The surface this binder covers on cytochrome c from Aquificota is a set of short helical stretches and the loop that links two of them. Methionines and prolines give it a nonpolar middle, with histidines and charged residues around it. The binder is a three-helix miniprotein of 66 residues.

Target: MRKVFLLMVFTFLWAHAEEELTFRQVMQVVNSATLRMLEGFLMNNDELIIRGAQEIAHHPMPKGGPLAYIDPSKREEFAKAMPTFERQVHDSAEEVLRLIKEKRRDEAYEKFNYMVKGCMGCHSLFRDYGKR

Starting binder: MISEEKKKRMKDAFFAFLEGNTDGIDEDIVADYKDLVELISERGTDDPELQWLLEAMTAMLNYHFQ

Predicted structure:
Amino acid sequence: MRKVFLLMVFTFLWAHAEEELTFRQVMQVVNSATLRMLEGFLMNNDELIIRGAQEIAHHPMPKGGPLAYIDPSKREEFAKAMPTFERQVHDSAEEVLRLIKEKRRDEAYEKFNYMVKGCMGCHSLFRDYGKR
Amino acid sequence: MISEEKKKRMKDAFFAFLEGNTDGIDEDIVADYKDLVELISERGTDDPELQWLLEAMTAMLNYHFQ
Repeated sequence: MRKVFLLMVFTFLWAHAEEELTFRQVMQVVNSATLRMLEGFLMNNDELIIRGAQEIAHHPMPKGGPLAYIDPSKREEFAKAMPTFERQVHDSAEEVLRLIKEKRRDEAYEKFNYMVKGCMGCHSLFRDYGKR
Repeated sequence: MISEEKKKRMKDAFFAFLEGNTDGIDEDIVADYKDLVELISERGTDDPELQWLLEAMTAMLNYHFQ
């Protein structure tokens, strides 16, 4: 597949130029992007919303993979649940992008809210030792 | 029907990926994923393991090939 090959080559070149990030650094990038989206909604600034959603949808995987940052006793549970949370967060960010470009900001906000719930759900179950 | 061998290869690749090891993501895994997608799109599935595997493989390959 020539298009797949070109995409893989392009991704490989970007990986060589991009600094590897720890899990904490990835979460800081995602947190900043989430706050930028909220600012965009509050200010009616679609550019901020679009940039934040793009960063969330395309954030890198942490160095060494995510399991190293999960309580060892919860790693199997994390592996089972992670695809659901990842798809909720990723797909909602993509829907926000589409809806904002279509000038459907109220609907985009509903997707943004659903995206945040995905973040909160994963954090509630698996954030380090921070469970209440 | 997806064989137990294909399911095991895909699961092993996914768990390795979650540990930062992408050596298991090769042409055979992509082919296994395409077989899984084809099966589910043509026949659907109520099997939670297959539903989970589809989501896991989709997430993994999206990250790996982004």

All structures and binding changes here come from computation, and none is confirmed by measurement. Each round makes substitutions in the parent, the best binder so far.

## Round 1

The Phe17 to Leu variant is predicted to engage the target less strongly than the parent does. Phe17, in the binder's first helix, rests on the target's Met61. The variant has no reliable pose, so its contacts are unknown, but leucine may offer methionine too little surface. The parent stays.

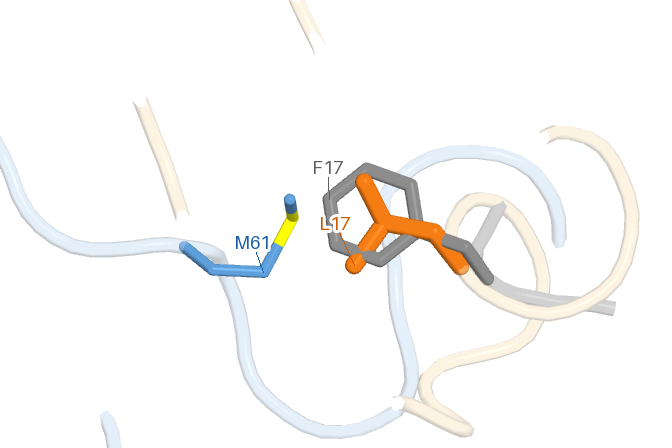
Phe17 to Leu beside target Met61, with the old side chain gray, the new one orange and target residues blue. Only one of the repeated predictions is pictured each time, with dashes for its possible hydrogen bonds; only those that persist from model to model count as bonds in the text.

## Round 2

Phe15 to Tyr, also in the first helix, produces tighter predicted binding. Phenylalanine lies against the target's Ala79. Tyrosine keeps that contact and extends to Glu76, packing against it and forming a hydrogen bond, while the binder's Trp52 loses its packing on target Pro83. A polar tip plausibly suits this acidic edge. Tyr15 is carried forward.

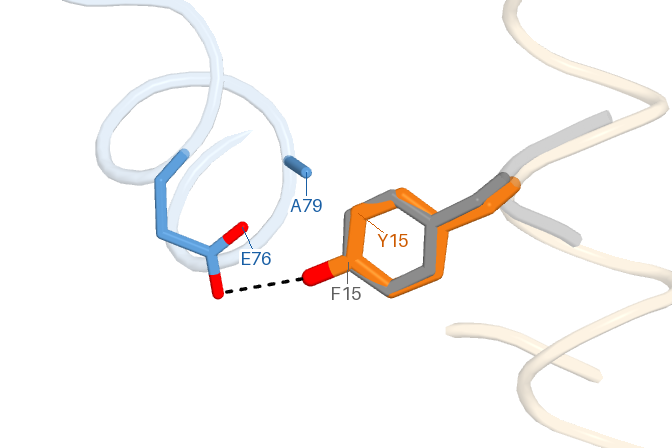
Phe15 to Tyr with target Glu76 and Ala79.

## Round 3

Introduced together, Phe14 to Leu and Ala56 to Val produce a large predicted loss in binding. In the parent, Phe14 covers the target's Met82 and Pro83, and Ala56 meets Pro83 from the third helix. The variant cannot be placed with confidence. Lost ring surface or crowding by valine could be responsible, and neither substitution is kept.

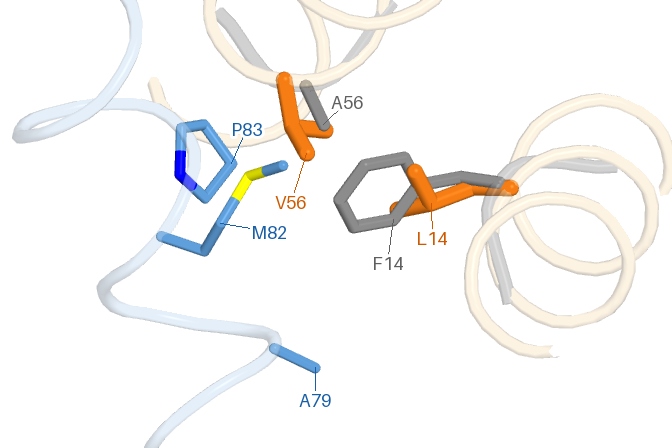
Phe14 to Leu and Ala56 to Val, laid onto the parent's pose near target Met82 and Pro83.

## Round 4

The Tyr15 to Arg variant is expected to bind about as strongly as the parent. Arginine only grazes the target's Glu76 and Ala79 and forms no salt bridge. The binder's Trp52 regains Pro83 but loses a hydrogen bond to the Ala79 backbone. The contacts do not explain the tie, which suggests that tyrosine's hydrogen bond is dispensable. Tyr15 stays.

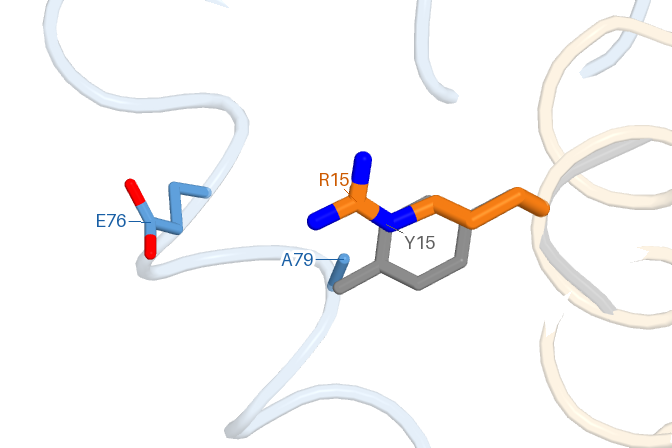
Tyr15 to Arg with target Glu76 and Ala79.

## Round 5

Ala56 to Gly gives roughly equivalent predicted binding. Without the methyl group, this position hardly reaches the target's Pro83, but the binder's Trp52 now packs there and may compensate. The parent keeps Ala56.

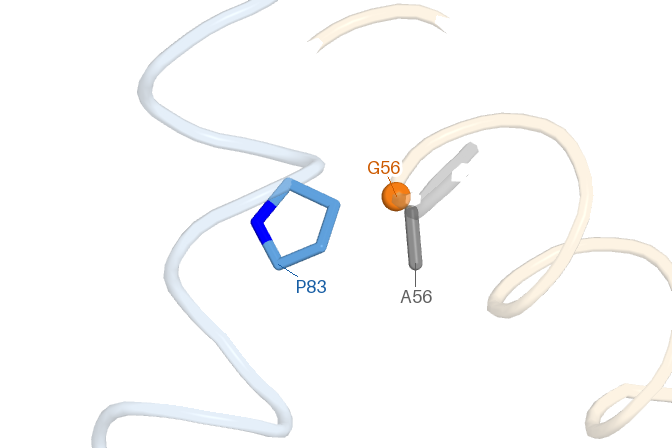
Ala56 to Gly beside target Pro83.

## Round 6

Phe17 to Val brings a large loss in predicted binding and is dropped. No dependable pose emerges to compare with the parent's ring on target Met61. Valine is shorter than leucine and fares worse, suggesting that this position needs reach and bulk.

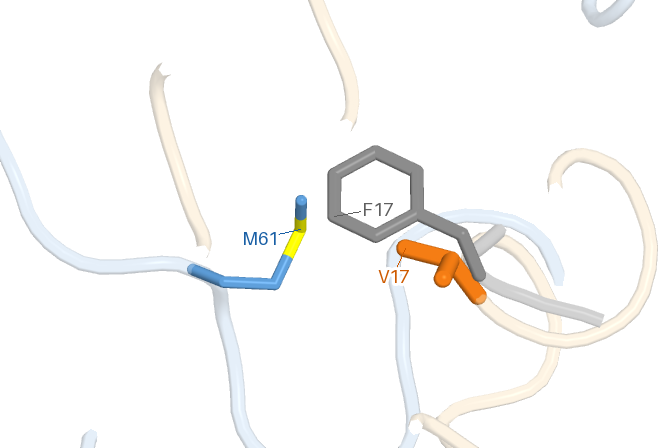
Phe17 to Val beside target Met61.

## Round 7

The variant with Ala56 to Met and Tyr63 to Trp is predicted to engage the target far less strongly. The parent's Tyr63, in the third helix, hydrogen-bonds to the target's His59 and Glu86 and packs on both and on Met61. Tryptophan lacks its hydroxyl, and methionine may crowd Pro83. The variant's placement is uncertain, neither change can be singled out, and both are dropped.

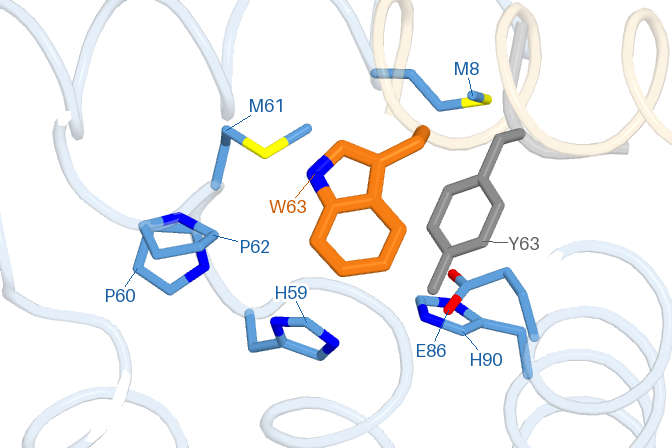
Tyr63 to Trp among target residues including His59, Met61 and Glu86.

## Round 8

Phe17 to Trp with Ala31 to Asn produces tighter computed binding. Tryptophan keeps the contact with the target's Met61 and adds Met82, and flexible methionine side chains generally pack well against broad rings. Position 31, in the second helix, makes no lasting target contact as either residue. The size trend at position 17 points toward tryptophan, though this round does not isolate it. Both are carried forward.

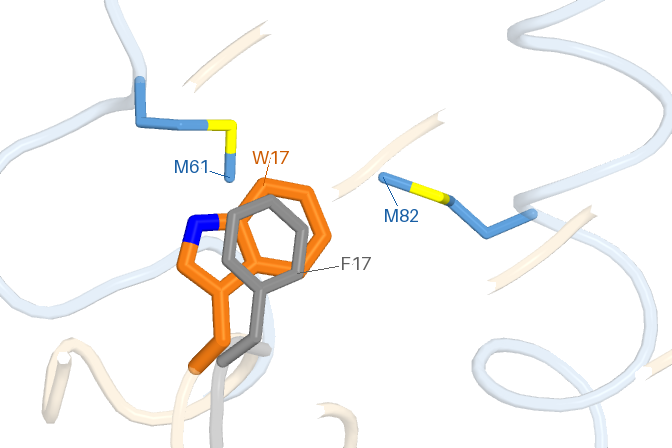
Phe17 to Trp with target Met61 and Met82.

## Round 9

Tyr63 to Phe and Gln66 to Glu together produce a predicted loss in binding. Phenylalanine keeps most of the ring packing but gives up the hydrogen bonds to the target's His59 and Glu86. Gln66, at the binder's C-terminus, lies on target His58 and hydrogen-bonds to the His59 backbone. Glutamate bonds to His90 instead, close to the like charge of Glu94. Lost bonds and repulsion may both count, and the parent stays.

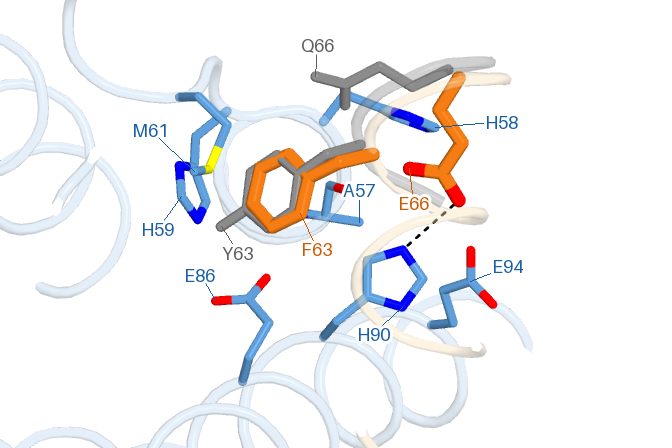
Tyr63 to Phe and Gln66 to Glu with target His58, His59, Glu86, His90 and Glu94.

## Round 10

The variant with Glu19 to Gly and Gln66 to Phe is expected to bind far less strongly. Glu19 only brushes the target around Gly64 and Leu67, but glycine could loosen the end of the first helix, where Tyr15 and Leu18 lose packing on target Glu76 and Pro66. Phe66 scarcely meets His58 and loses the bond to the His59 backbone. Neither substitution is kept.

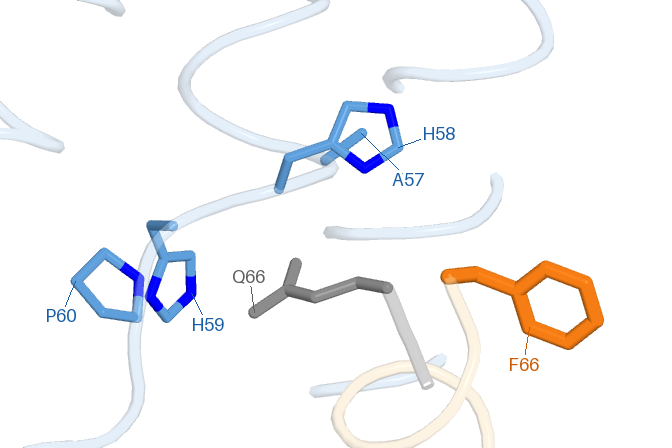
Gln66 to Phe with target residues Ala57 through Pro60.

## Round 11

Phe14 to Ser gives much looser predicted binding and is dropped. The ring packs on the target's Pro83, whereas serine makes no persistent contact. The binder's Leu18, Trp52 and Thr58 gain packing, and Gln66 loses its hydrogen bond to the target backbone. Those gains apparently cannot replace an aromatic face against proline.

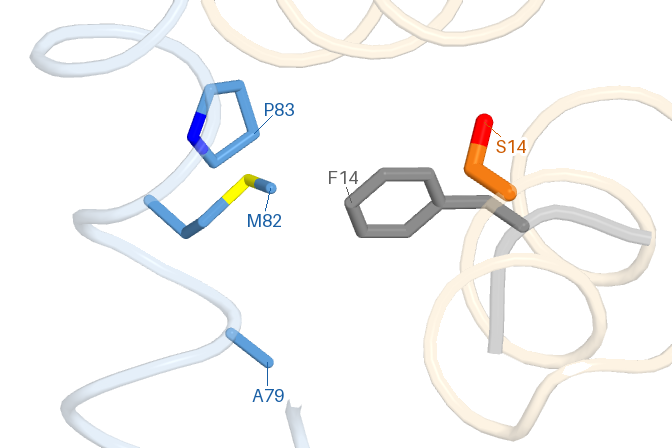
Phe14 to Ser with target Ala79, Met82 and Pro83.

## Round 12

Gly20 to His with Ala59 to Arg produces a large computed loss in binding. Gly20, in the loop after the first helix, makes a backbone hydrogen bond with the target's Gly64, and Ala59, in the third helix, packs on Glu86. The variant finds no convincing pose. Histidine may distort the loop, or arginine may be too long. Both are dropped.

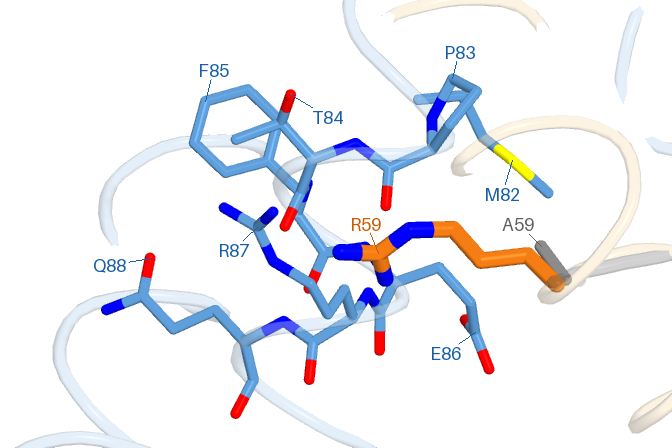
Ala59 to Arg, laid onto the parent's pose beside target residues Met82 through Gln88.

## Round 13

The variant with Glu19 to Arg and Ala59 to Gly is predicted to engage the target less strongly. Arg19 skims the target's Gly64, Gly65 and Leu67 much as glutamate does. Gly59 loses the contact with Glu86, and the binder's Trp52 loses its bond to the Ala79 backbone. Reduced packing is a plausible cause, though the charge reversal may contribute. The parent stays.

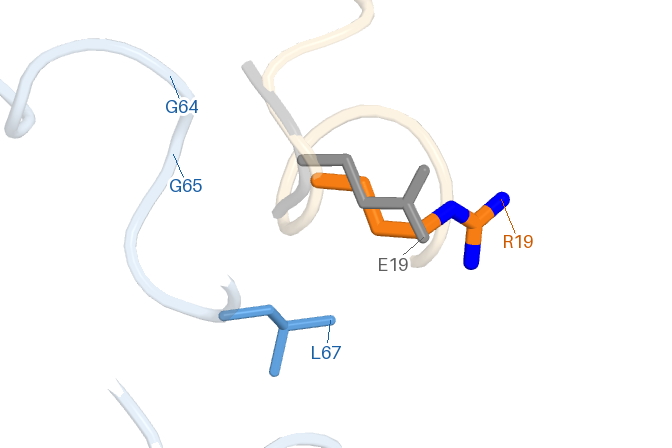
Glu19 to Arg near target Gly64, Gly65 and Leu67.

## Round 14

Ala59 to Lys with Gln66 to Glu gives much looser modelled binding. Lysine packs on the target's Glu86 and Arg87 and forms a salt bridge with Asp91. Glu66 hydrogen-bonds to His58 but loses the His59 backbone. The contacts do not explain so large a loss, although exposed salt bridges often add little. Neither change is kept.

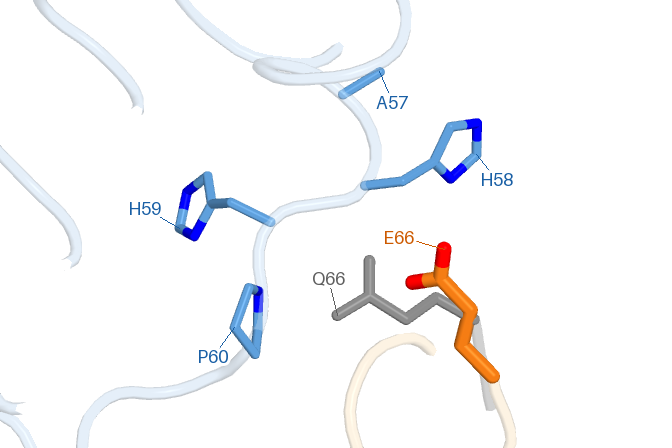
Gln66 to Glu with target residues Ala57 through Pro60.

## Round 15

Arg43 to Asn and Ala59 to Val together produce a predicted gain in binding. Position 43, in the second helix, has no steady target contact before or after. Where alanine packs only on the target's Glu86, valine also reaches Met82, Pro83 and Arg87. The binder's Leu18, Glu19 and Thr58 gain contacts too. A compact nonpolar group appears to fill this space, though Asn43 may contribute indirectly. Both are carried forward.

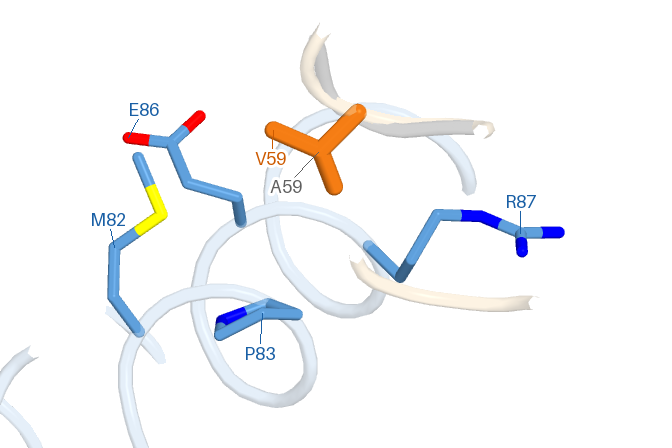
Ala59 to Val with target Met82, Pro83, Glu86 and Arg87.

## Round 16

The variant with Val59 to Ala and Asn62 to Ser is predicted to bind less strongly. Alanine gives up valine's packing and only grazes the target's Glu86. Nearby, serine loses asparagine's faint contact with target His90. This supports a role for valine without isolating it. The parent stays.

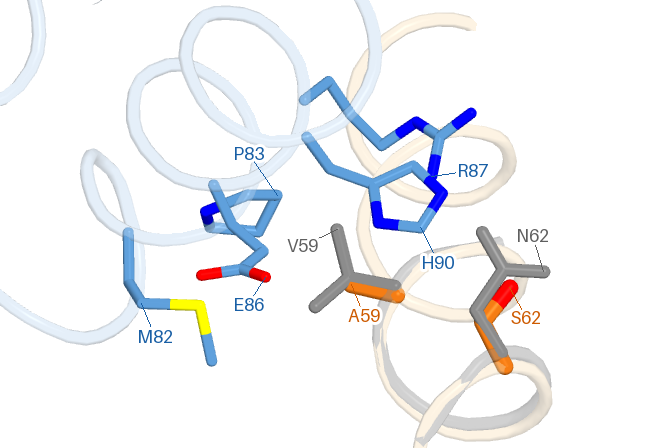
Val59 to Ala and Asn62 to Ser with target Met82, Pro83, Glu86, Arg87 and His90.

## What this target wants

The best design comes from round 15 and carries Tyr15, Trp17, Asn31, Asn43 and Val59. Its predicted binding is far better than the starting binder's, and its interface is confidently modelled.

Final binder: MISEEKKKRMKDAFYAWLEGNTDGIDEDIVNDYKDLVELISENGTDDPELQWLLEAMTVMLNYHFQ

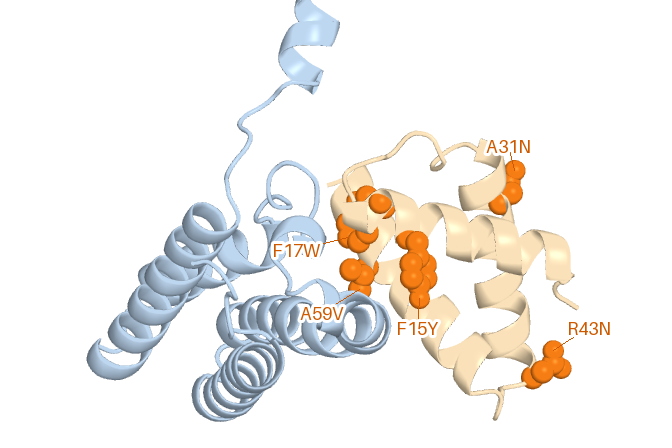
The final complex, with the target pale blue, the binder pale orange and side chains that differ from the start as orange spheres.

The predictions favor aromatic bulk over the target's nonpolar middle, with binder Phe14 on Pro83 and Trp17 across Met61 and Met82. At position 15, tyrosine or arginine serves beside target Glu76. On the third helix, they favor a small residue at 56, valine at 59, and Tyr63 and Gln66 as polar partners around target His59, though evidence for these comes mostly from paired substitutions.

Binder Leu18 and Gly20 make backbone hydrogen bonds with the target, Trp52 bonds to the backbone of Ala79 and Lys80, and Glu55 pairs with Arg87. These persist from start to finish, but their individual worth is untested.

The predictions argue against smaller side chains at binder positions 14 and 17. More tentatively, they disfavor larger ones at 20 and 56, glycine or long basic residues at 59, replacing Glu19 or Tyr63, and glutamate or phenylalanine at 66.